The target is the C-terminal domain of methylmalonyl-CoA mutase from Amycolatopsis.

Target sequence: MIRVVLVEFGEPCVELARLLRDAGVEVVYTGELTTVDQIVRTAEQEDPDVLGVAVGAGRRLDGLAESIGAVRLFTIGSPEGAETRFETAEEAVKWVDSHR

Starting nanobody, numbered sequentially along the chain: QVQLVESGGGLVQPGGSLRLSCAASGSTFSTLVKGWYRQAPGKQRELVAHISSGGFTKYADSVKGRFTISRDNAKNTVYLQMNSLKPEDTAVYYCNEVQGGRRRPRGHYYGFKDSWGQGTQVTVSS

Predicted complex (target, then binder):
């Protein structure tokens, strides 16, 4: 079972969390985190296969990708920083599912 | 477990107002989001509004400017103020709470759960 940590970083993602769970993904839903350091610490503690971050306007992910090692990263919402980013929850679910 | 009880539904004429309440009881310590969903006959359940523990709100486009979600933490209660009601708002309205978090030992966690109320009927009709 693929394990995803899902973070709200200025953008809600409850619906994505629900879709991932319904697709058989093990979801660790953190709710709102406010700093990149909190996100890194959470990823270290949970040791997931995938880290997903819902990024609100004006939020920056400087240093995140470099700080999480081999954990795969995607973002949804505002397009700052991450190479893998999605506009819709359905895109993110398909991508996560393809990395089983 | 969290138990959710909705109240405040009823029959109202177009243009009228209603205030829904959802009282939560049980173990609410890990609740991260509170919200309202609705389901009209023959349709899928849809988000109406939700509010995070950090104060972020989200509304369905169809209700923006007419509905307001709020909460009273001392009473573990979330409200939906519904103004300028239209026949298309007719539905069963469900309260929802989302819980998350982590458990020890070792990363085998159950980190996302929903709790739902039984619903309260809102009917907007002349």
């Amino acid at each position: 079972m693929i394990r995803v940590v899902l973070v709200e970083f200025g953008e809600p993602c409850v619906e994505l969390a629900r879709l991932l769970r319904d697709a058989g993904v093990e979801v660790v839903y953190t709710g709102e985190l406010t700093t990149v350091d909190q996100i890194v610490r959470t990823a270290e503690q949970e040791d997931p296969d995938v880290l997903g971050v819902a990024v609100g306007a004006g939020r920056r992910l400087d240093g995140l990708a470099e700080s999480i090692g081999a954990v795969r990263l995607f973002t949804i919402g505002s397009p700052e920083g991450a190479e893998t980013r999605f506009e819709t929850a359905e895109e993110a679910v398909k991508w996560v599912d393809s990395h089983r | 477990q969290v138990q959710l009880v909705e109240s405040g539904g009823g029959l109202v004429q177009p243009g009228g107002s209603l205030r829904l309440s959802c009282a939560a009881s049980g173990s609410t310590f890990s609740t991260l989001v509170k919200g309202w969903y609705r389901q009209a006959p023959g349709k899928q359940r849809e988000l109406v509004a939700h509010i995070s523990s950090g104060g972020f709100t989200k509304y369905a486009d169809s209700v923006k400017g007419r509905f307001t979600i709020s909460r009273d933490n001392a009473k573990n209660t979330v409200y939906l103020q519904m103004n300028s009601l239209k026949p298309e708002d007719t539905a069963v309205y469900y309260c929802n709470e989302v819980q998350g978090g982590r458990r020890r030992p070792r990363g085998h966690y159950y980190g996302f759960k929903d709790s739902w109320g039984q619903g309260t009927q809102v009917t907007v009709s002349s």

All structures and binding outcomes here were computed, and none were measured.

## Variant 1

With p.Gly100Ile on the binder, predicted affinity fell far below that of the parent, the starting design. Gly100 in CDR3 had grazed target Tyr29, whereas the variant could not be placed reliably. A branched side chain may have crowded the loop.

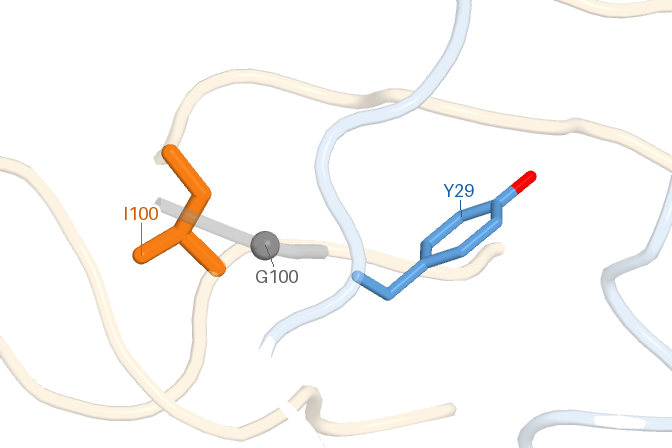
p.Gly100Ile near target Tyr29, with the old side chain gray, the new one orange and target residues blue. Here and below, any dashes link polar atoms that lie close in one sampled model; the discussion ignores those that don't recur across predictions.

## Variant 2

The p.Gly100Asn variant was predicted to bind worse than the parent. Its position on the target was also uncertain. Since both polar and hydrophobic replacements lost ground, the spot beside target Tyr29 probably needed glycine's small size or backbone freedom.

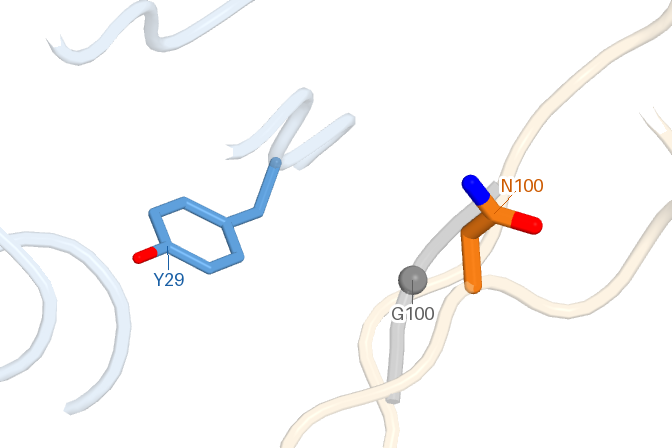
p.Gly100Asn near target Tyr29.

## Variant 3

For p.Gly107Trp, the predicted verdict was a loss. Gly107 in CDR3 had no lasting target contact, and the variant gave no dependable complex. The contacts did not explain this, though tryptophan may have restricted the loop.

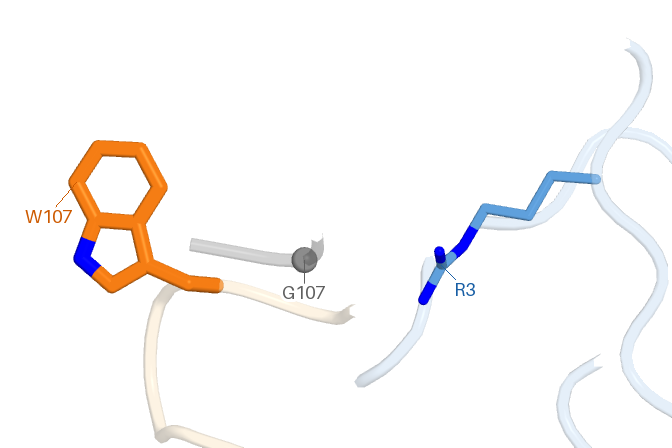
p.Gly107Trp overlaid on the parent's pose, with target Arg3.

## Variant 4

With p.Ser53Ile + p.Arg106Gly + p.Tyr110Phe, predicted affinity dropped sharply. None of these residues, one in CDR2 and two in CDR3, had consistently touched the target. The binding mode became uncertain, with no single replacement identifiable as the cause.

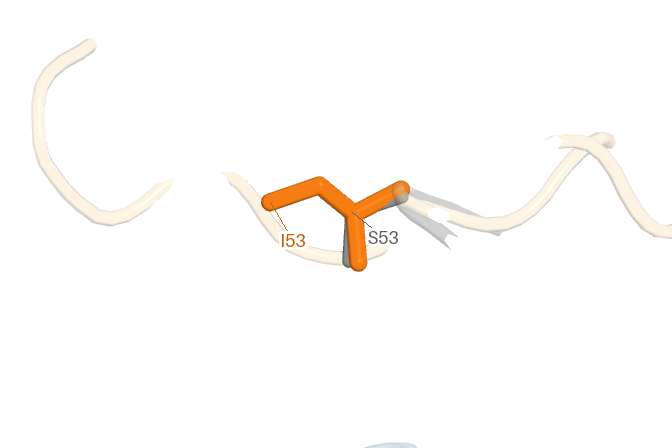
p.Ser53Ile overlaid on the parent's pose, with no target residue close enough to draw.

## Variant 5

The p.Thr57Ile variant was predicted to bind better and became the parent. Neither side chain at this CDR2 position made steady target contact, so the effect was probably indirect. Nearby, binder His50 and Ser52 gained hydrogen bonds to target Glu8 and Glu32 respectively, and binder Phe56 settled against target Gly10. Binder Tyr109 lost its packing against target Glu46.

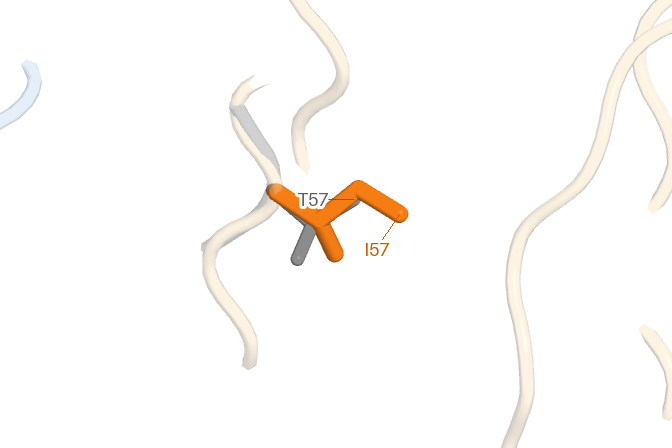
p.Thr57Ile, the old binder overlaid on the new pose, with no target residue close enough to draw.

## Variant 6

For p.Tyr109Leu + p.Tyr110Leu + p.Phe112Leu, the prediction was a large loss. The two CDR3 tyrosines had only brushed the target, but Phe112 had nestled among target Val14, Ala17, Arg18, Arg21, Val27 and Tyr29. No reliable complex remained. Losing that ring was the likeliest cause, although it was not isolated here.

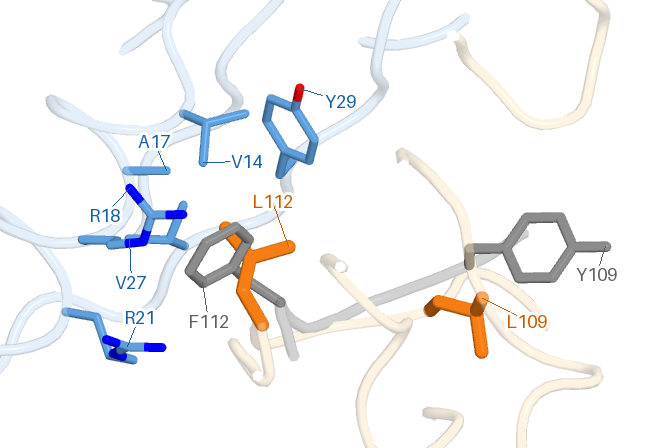
p.Phe112Leu and p.Tyr109Leu, with target Val14, Ala17, Arg18, Arg21, Val27 and Tyr29.

## Variant 7

With p.Phe112Gly alone, predicted affinity fell steeply, and the binder had no convincing placement. The ring had bridged a target helix and strand, lying against nonpolar groups and arginine side chains. Glycine presumably left that pocket empty.

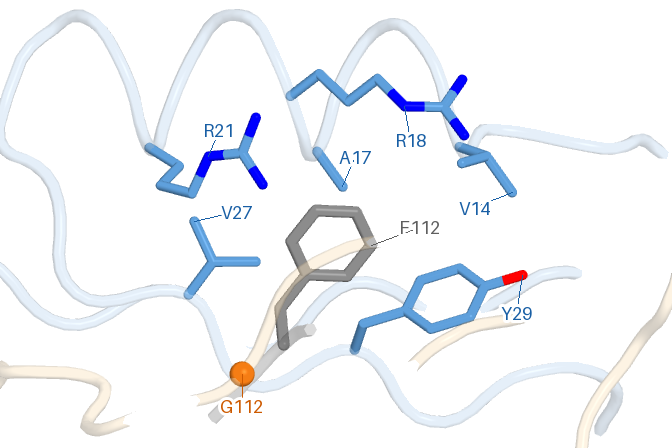
p.Phe112Gly overlaid on the parent's pose, with target Val14, Ala17, Arg18, Arg21, Val27 and Tyr29.

## Variant 8

The p.Gly55Thr variant was predicted to bind about as well as the parent and was not kept. Both residues at this CDR2 position just reached target Glu32. Binder Phe56 added contact with target Glu11, to no evident benefit.

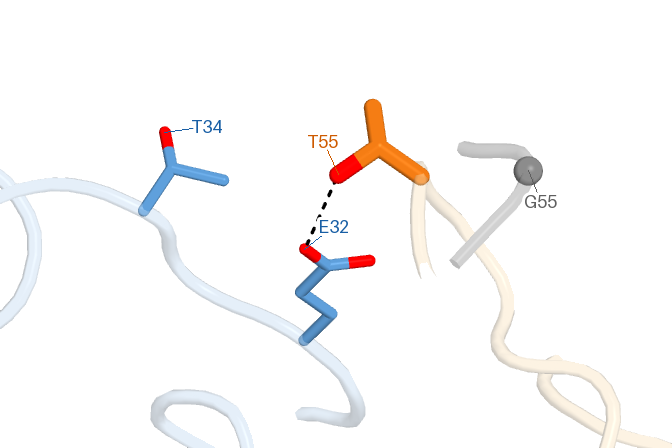
p.Gly55Thr near target Glu32 and Thr34.

## Variant 9

For p.Phe56Asn, the predicted verdict was neutral, so the parent stayed. The CDR2 ring had rested against target Gly10 and Glu32. Asparagine hydrogen-bonded to target Glu8 and Glu32 and lay against Gly10 and Pro12. Binder Ser52 switched its hydrogen bond from target Glu32 to Glu8, while binder His50 lost its own to Glu8. These and other exchanges may have cancelled out.

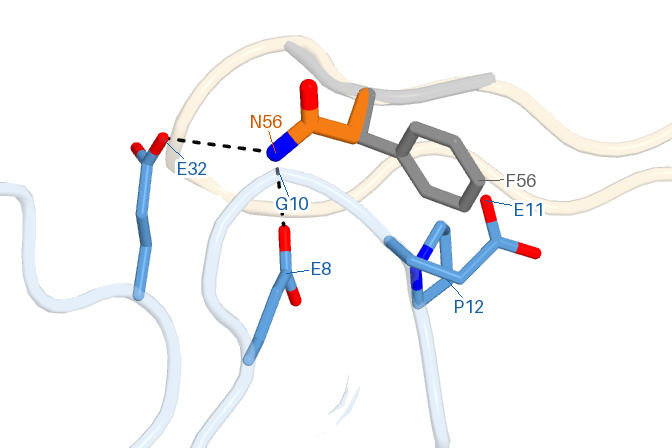
p.Phe56Asn, the old binder overlaid on the new pose, with target Glu8, Gly10, Glu11, Pro12 and Glu32.

## Variant 10

With p.Arg102Tyr + p.Tyr110Arg + p.Gly111Val in CDR3, predicted affinity rose greatly, and this became the parent. The backbone hydrogen bond to target Tyr29 passed from Gly111 to Arg110, and binder Gly101 added another. Val111 lay against target Glu26, while Tyr102, at a previously uninvolved position, skimmed target Gln45.

Binder Val33 and His50 gained packing against target Val14, though His50 lost target Glu8 and Pro12. Binder Arg45 also left the like-charged target Arg18. Better pairing of CDR3 with the target strand plausibly drove the gain, but no replacement could be credited alone.

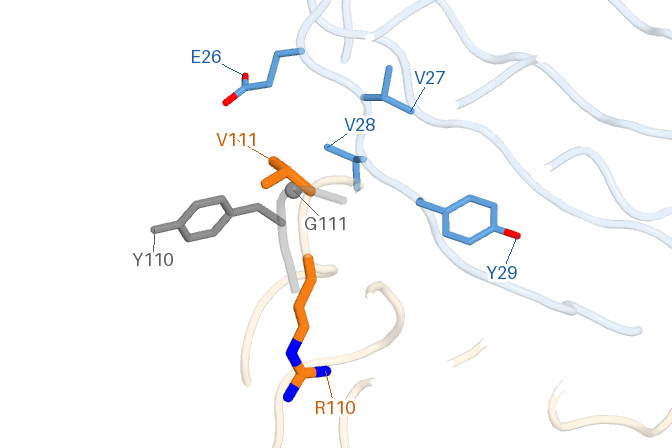
p.Gly111Val and p.Tyr110Arg, with target Glu26, Val27, Val28 and Tyr29.

## Variant 11

The p.Phe112Gly variant of this parent was predicted to bind far worse. Phe112 had still filled its pocket and now also made a backbone hydrogen bond to target Val27. Without the ring the complex was unresolved, suggesting that strand pairing could not compensate.

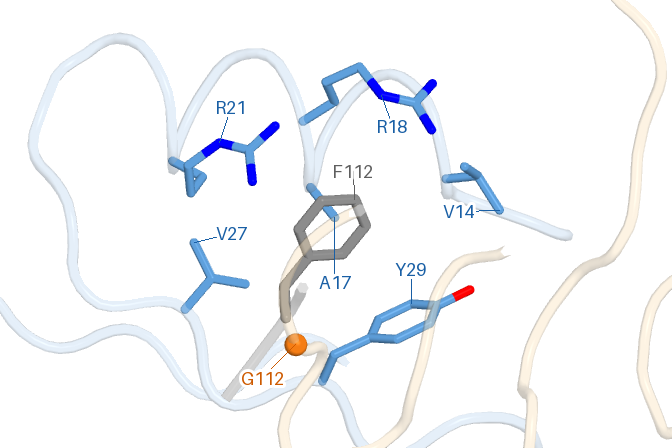
p.Phe112Gly overlaid on the parent's pose, with target Val14, Ala17, Arg18, Arg21, Val27 and Tyr29.

## Variant 12

For p.Leu32Glu + p.Arg110Phe + p.Phe112Gly, the prediction was a heavy loss. Leu32 in CDR1 had leaned on target Tyr29, and Arg110 had paired with its backbone. No trustworthy placement emerged. Removing Phe112 had already done that alone, so the other replacements could not be judged.

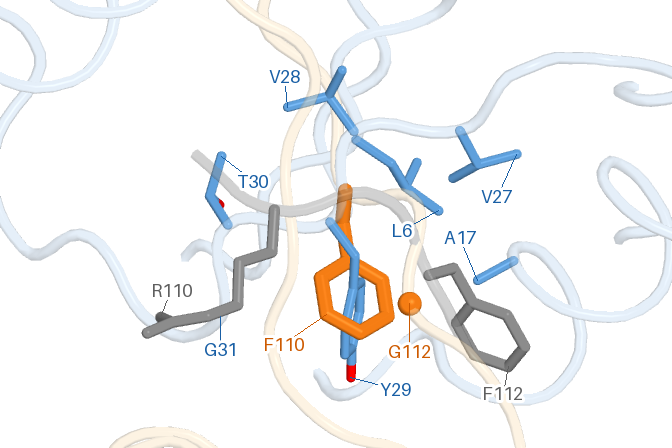
p.Phe112Gly and p.Arg110Phe overlaid on the parent's pose, with target Leu6, Ala17 and Val27 through Gly31.

## Variant 13

With p.Lys113Pro, predicted affinity dropped sharply. Lys113 had only grazed target Arg21, yet the binding mode became uncertain. Proline restricts the backbone and lacks an amide hydrogen, so it may have displaced its neighbors Phe112 and Asp114, the latter salt-bridged to target Arg18 and Arg21.

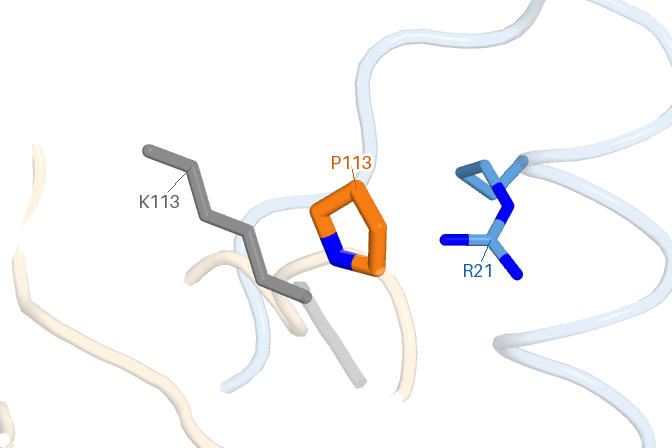
p.Lys113Pro overlaid on the parent's pose, with target Arg21.

## Variant 14

The p.Ser53Ile variant was predicted to match the parent and was not kept. Neither residue held a target contact, though binder Tyr109 gained packing against target Val28. This hinted that variant 4 had suffered from its CDR3 replacements, although its parent differed.

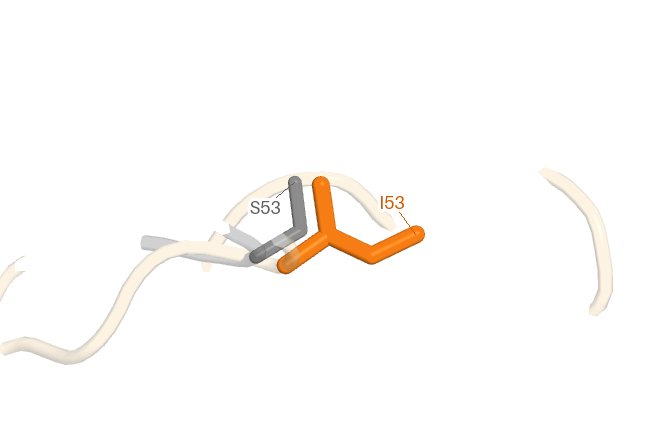
p.Ser53Ile, with no target residue close enough to draw.

## Variant 15

For p.Leu32Pro + p.Gly101Thr + p.Phe112Lys, the predicted verdict was a large loss. All three original residues had contacted target Tyr29, and the variant could not be placed reliably. Lysine would bring positive charge beside target Arg18 and Arg21, but any of the replacements could have contributed.

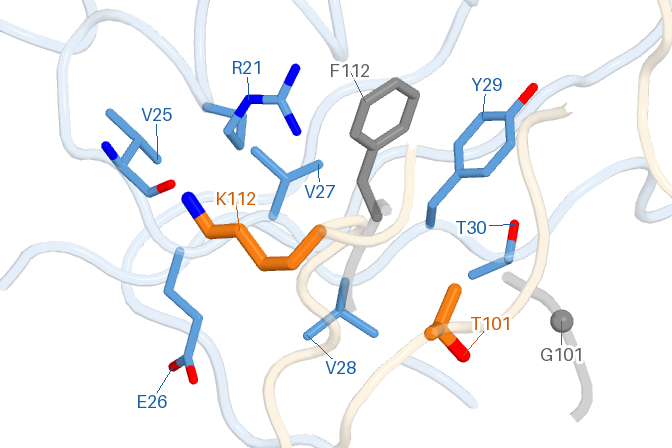
p.Phe112Lys and p.Gly101Thr overlaid on the parent's pose, with target Arg21 and Val25 through Thr30.

## Variant 16

With p.Phe56Leu, predicted affinity increased, and this became the parent. Phe56 had by then only skimmed target Gly10, Pro12 and Glu32. Leucine sat against Pro12, and binder His50 moved from target Val14 back to Pro12. The smaller nonpolar side chain probably fitted the proline ring more closely.

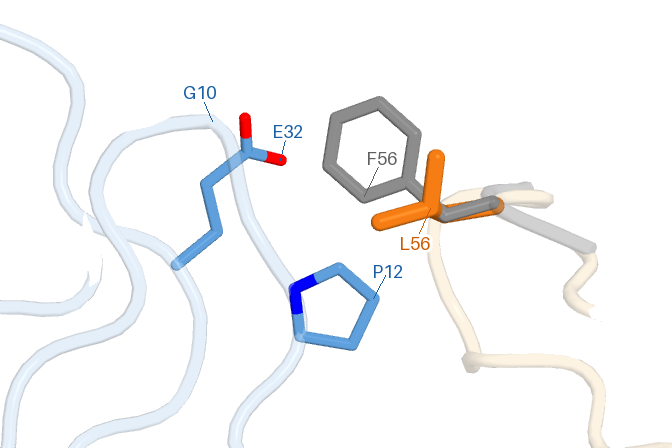
p.Phe56Leu near target Gly10, Pro12 and Glu32.

## Variant 17

The p.Phe112Gly variant was predicted to bind far worse than this parent. The binder shifted, and Gly112 made only a backbone hydrogen bond to target Arg21 in place of the pocket contacts and Val27 pairing. Binder Val98 and Gly101 lost target Tyr29, and binder Tyr37 lost packing against target Glu15. New CDR2 contacts with target Glu8 and Val14 apparently could not compensate.

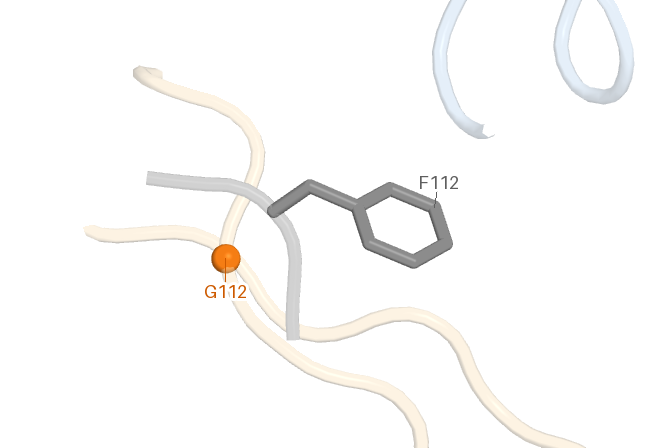
p.Phe112Gly, the old binder overlaid on the new pose, with no target residue close enough to draw.

## The final design and the target's preferences

Variant 16 was best overall, carrying p.Phe56Leu + p.Thr57Ile + p.Arg102Tyr + p.Tyr110Arg + p.Gly111Val. It was predicted to bind far better than the start, with a confidently modelled interface.

Final sequence: QVQLVESGGGLVQPGGSLRLSCAASGSTFSTLVKGWYRQAPGKQRELVAHISSGGLIKYADSVKGRFTISRDNAKNTVYLQMNSLKPEDTAVYYCNEVQGGYRRPRGHYRVFKDSWGQGTQVTVSS

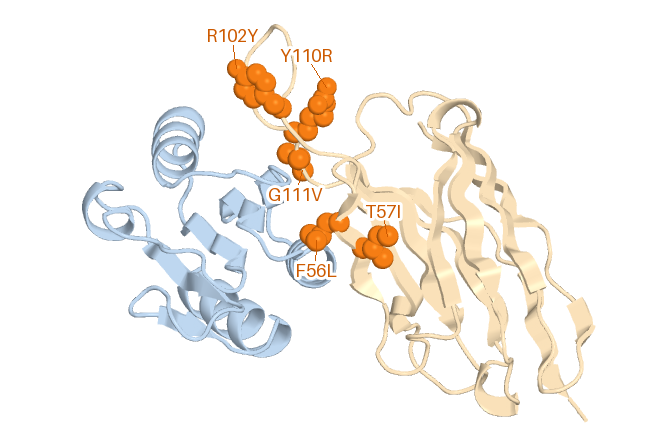
The final complex, with the target pale blue, the binder pale orange and side chains differing from the start as orange spheres.

Above all, the predictions favored phenylalanine at binder position 112, between the target's Ala17, Arg18 and Arg21 helix and its Val27 and Tyr29 strand. They also favored CDR3 backbone pairing with that strand through Gly101, Arg110 and Phe112, with Val111 alongside. Leucine suited position 56 against target Pro12, and isoleucine at 57 seemed to help indirectly.

Other modelled contacts were never tested singly. Nonpolar binder Leu32 and Val98 covered target Tyr29, and Val33 met target Val14. Acidic binder Asp114 paired with target Arg18 and Arg21, while Tyr37, Asn96 and Trp116 also engaged Arg18. Binder residues 107 to 109 hydrogen-bonded to target Gln45 and Glu46.

Binder positions 53 and 55 tolerated the replacements tried singly. The predictions argued against larger residues at Gly100, tryptophan at 107, proline at 113 and, most consistently, removing the Phe112 ring.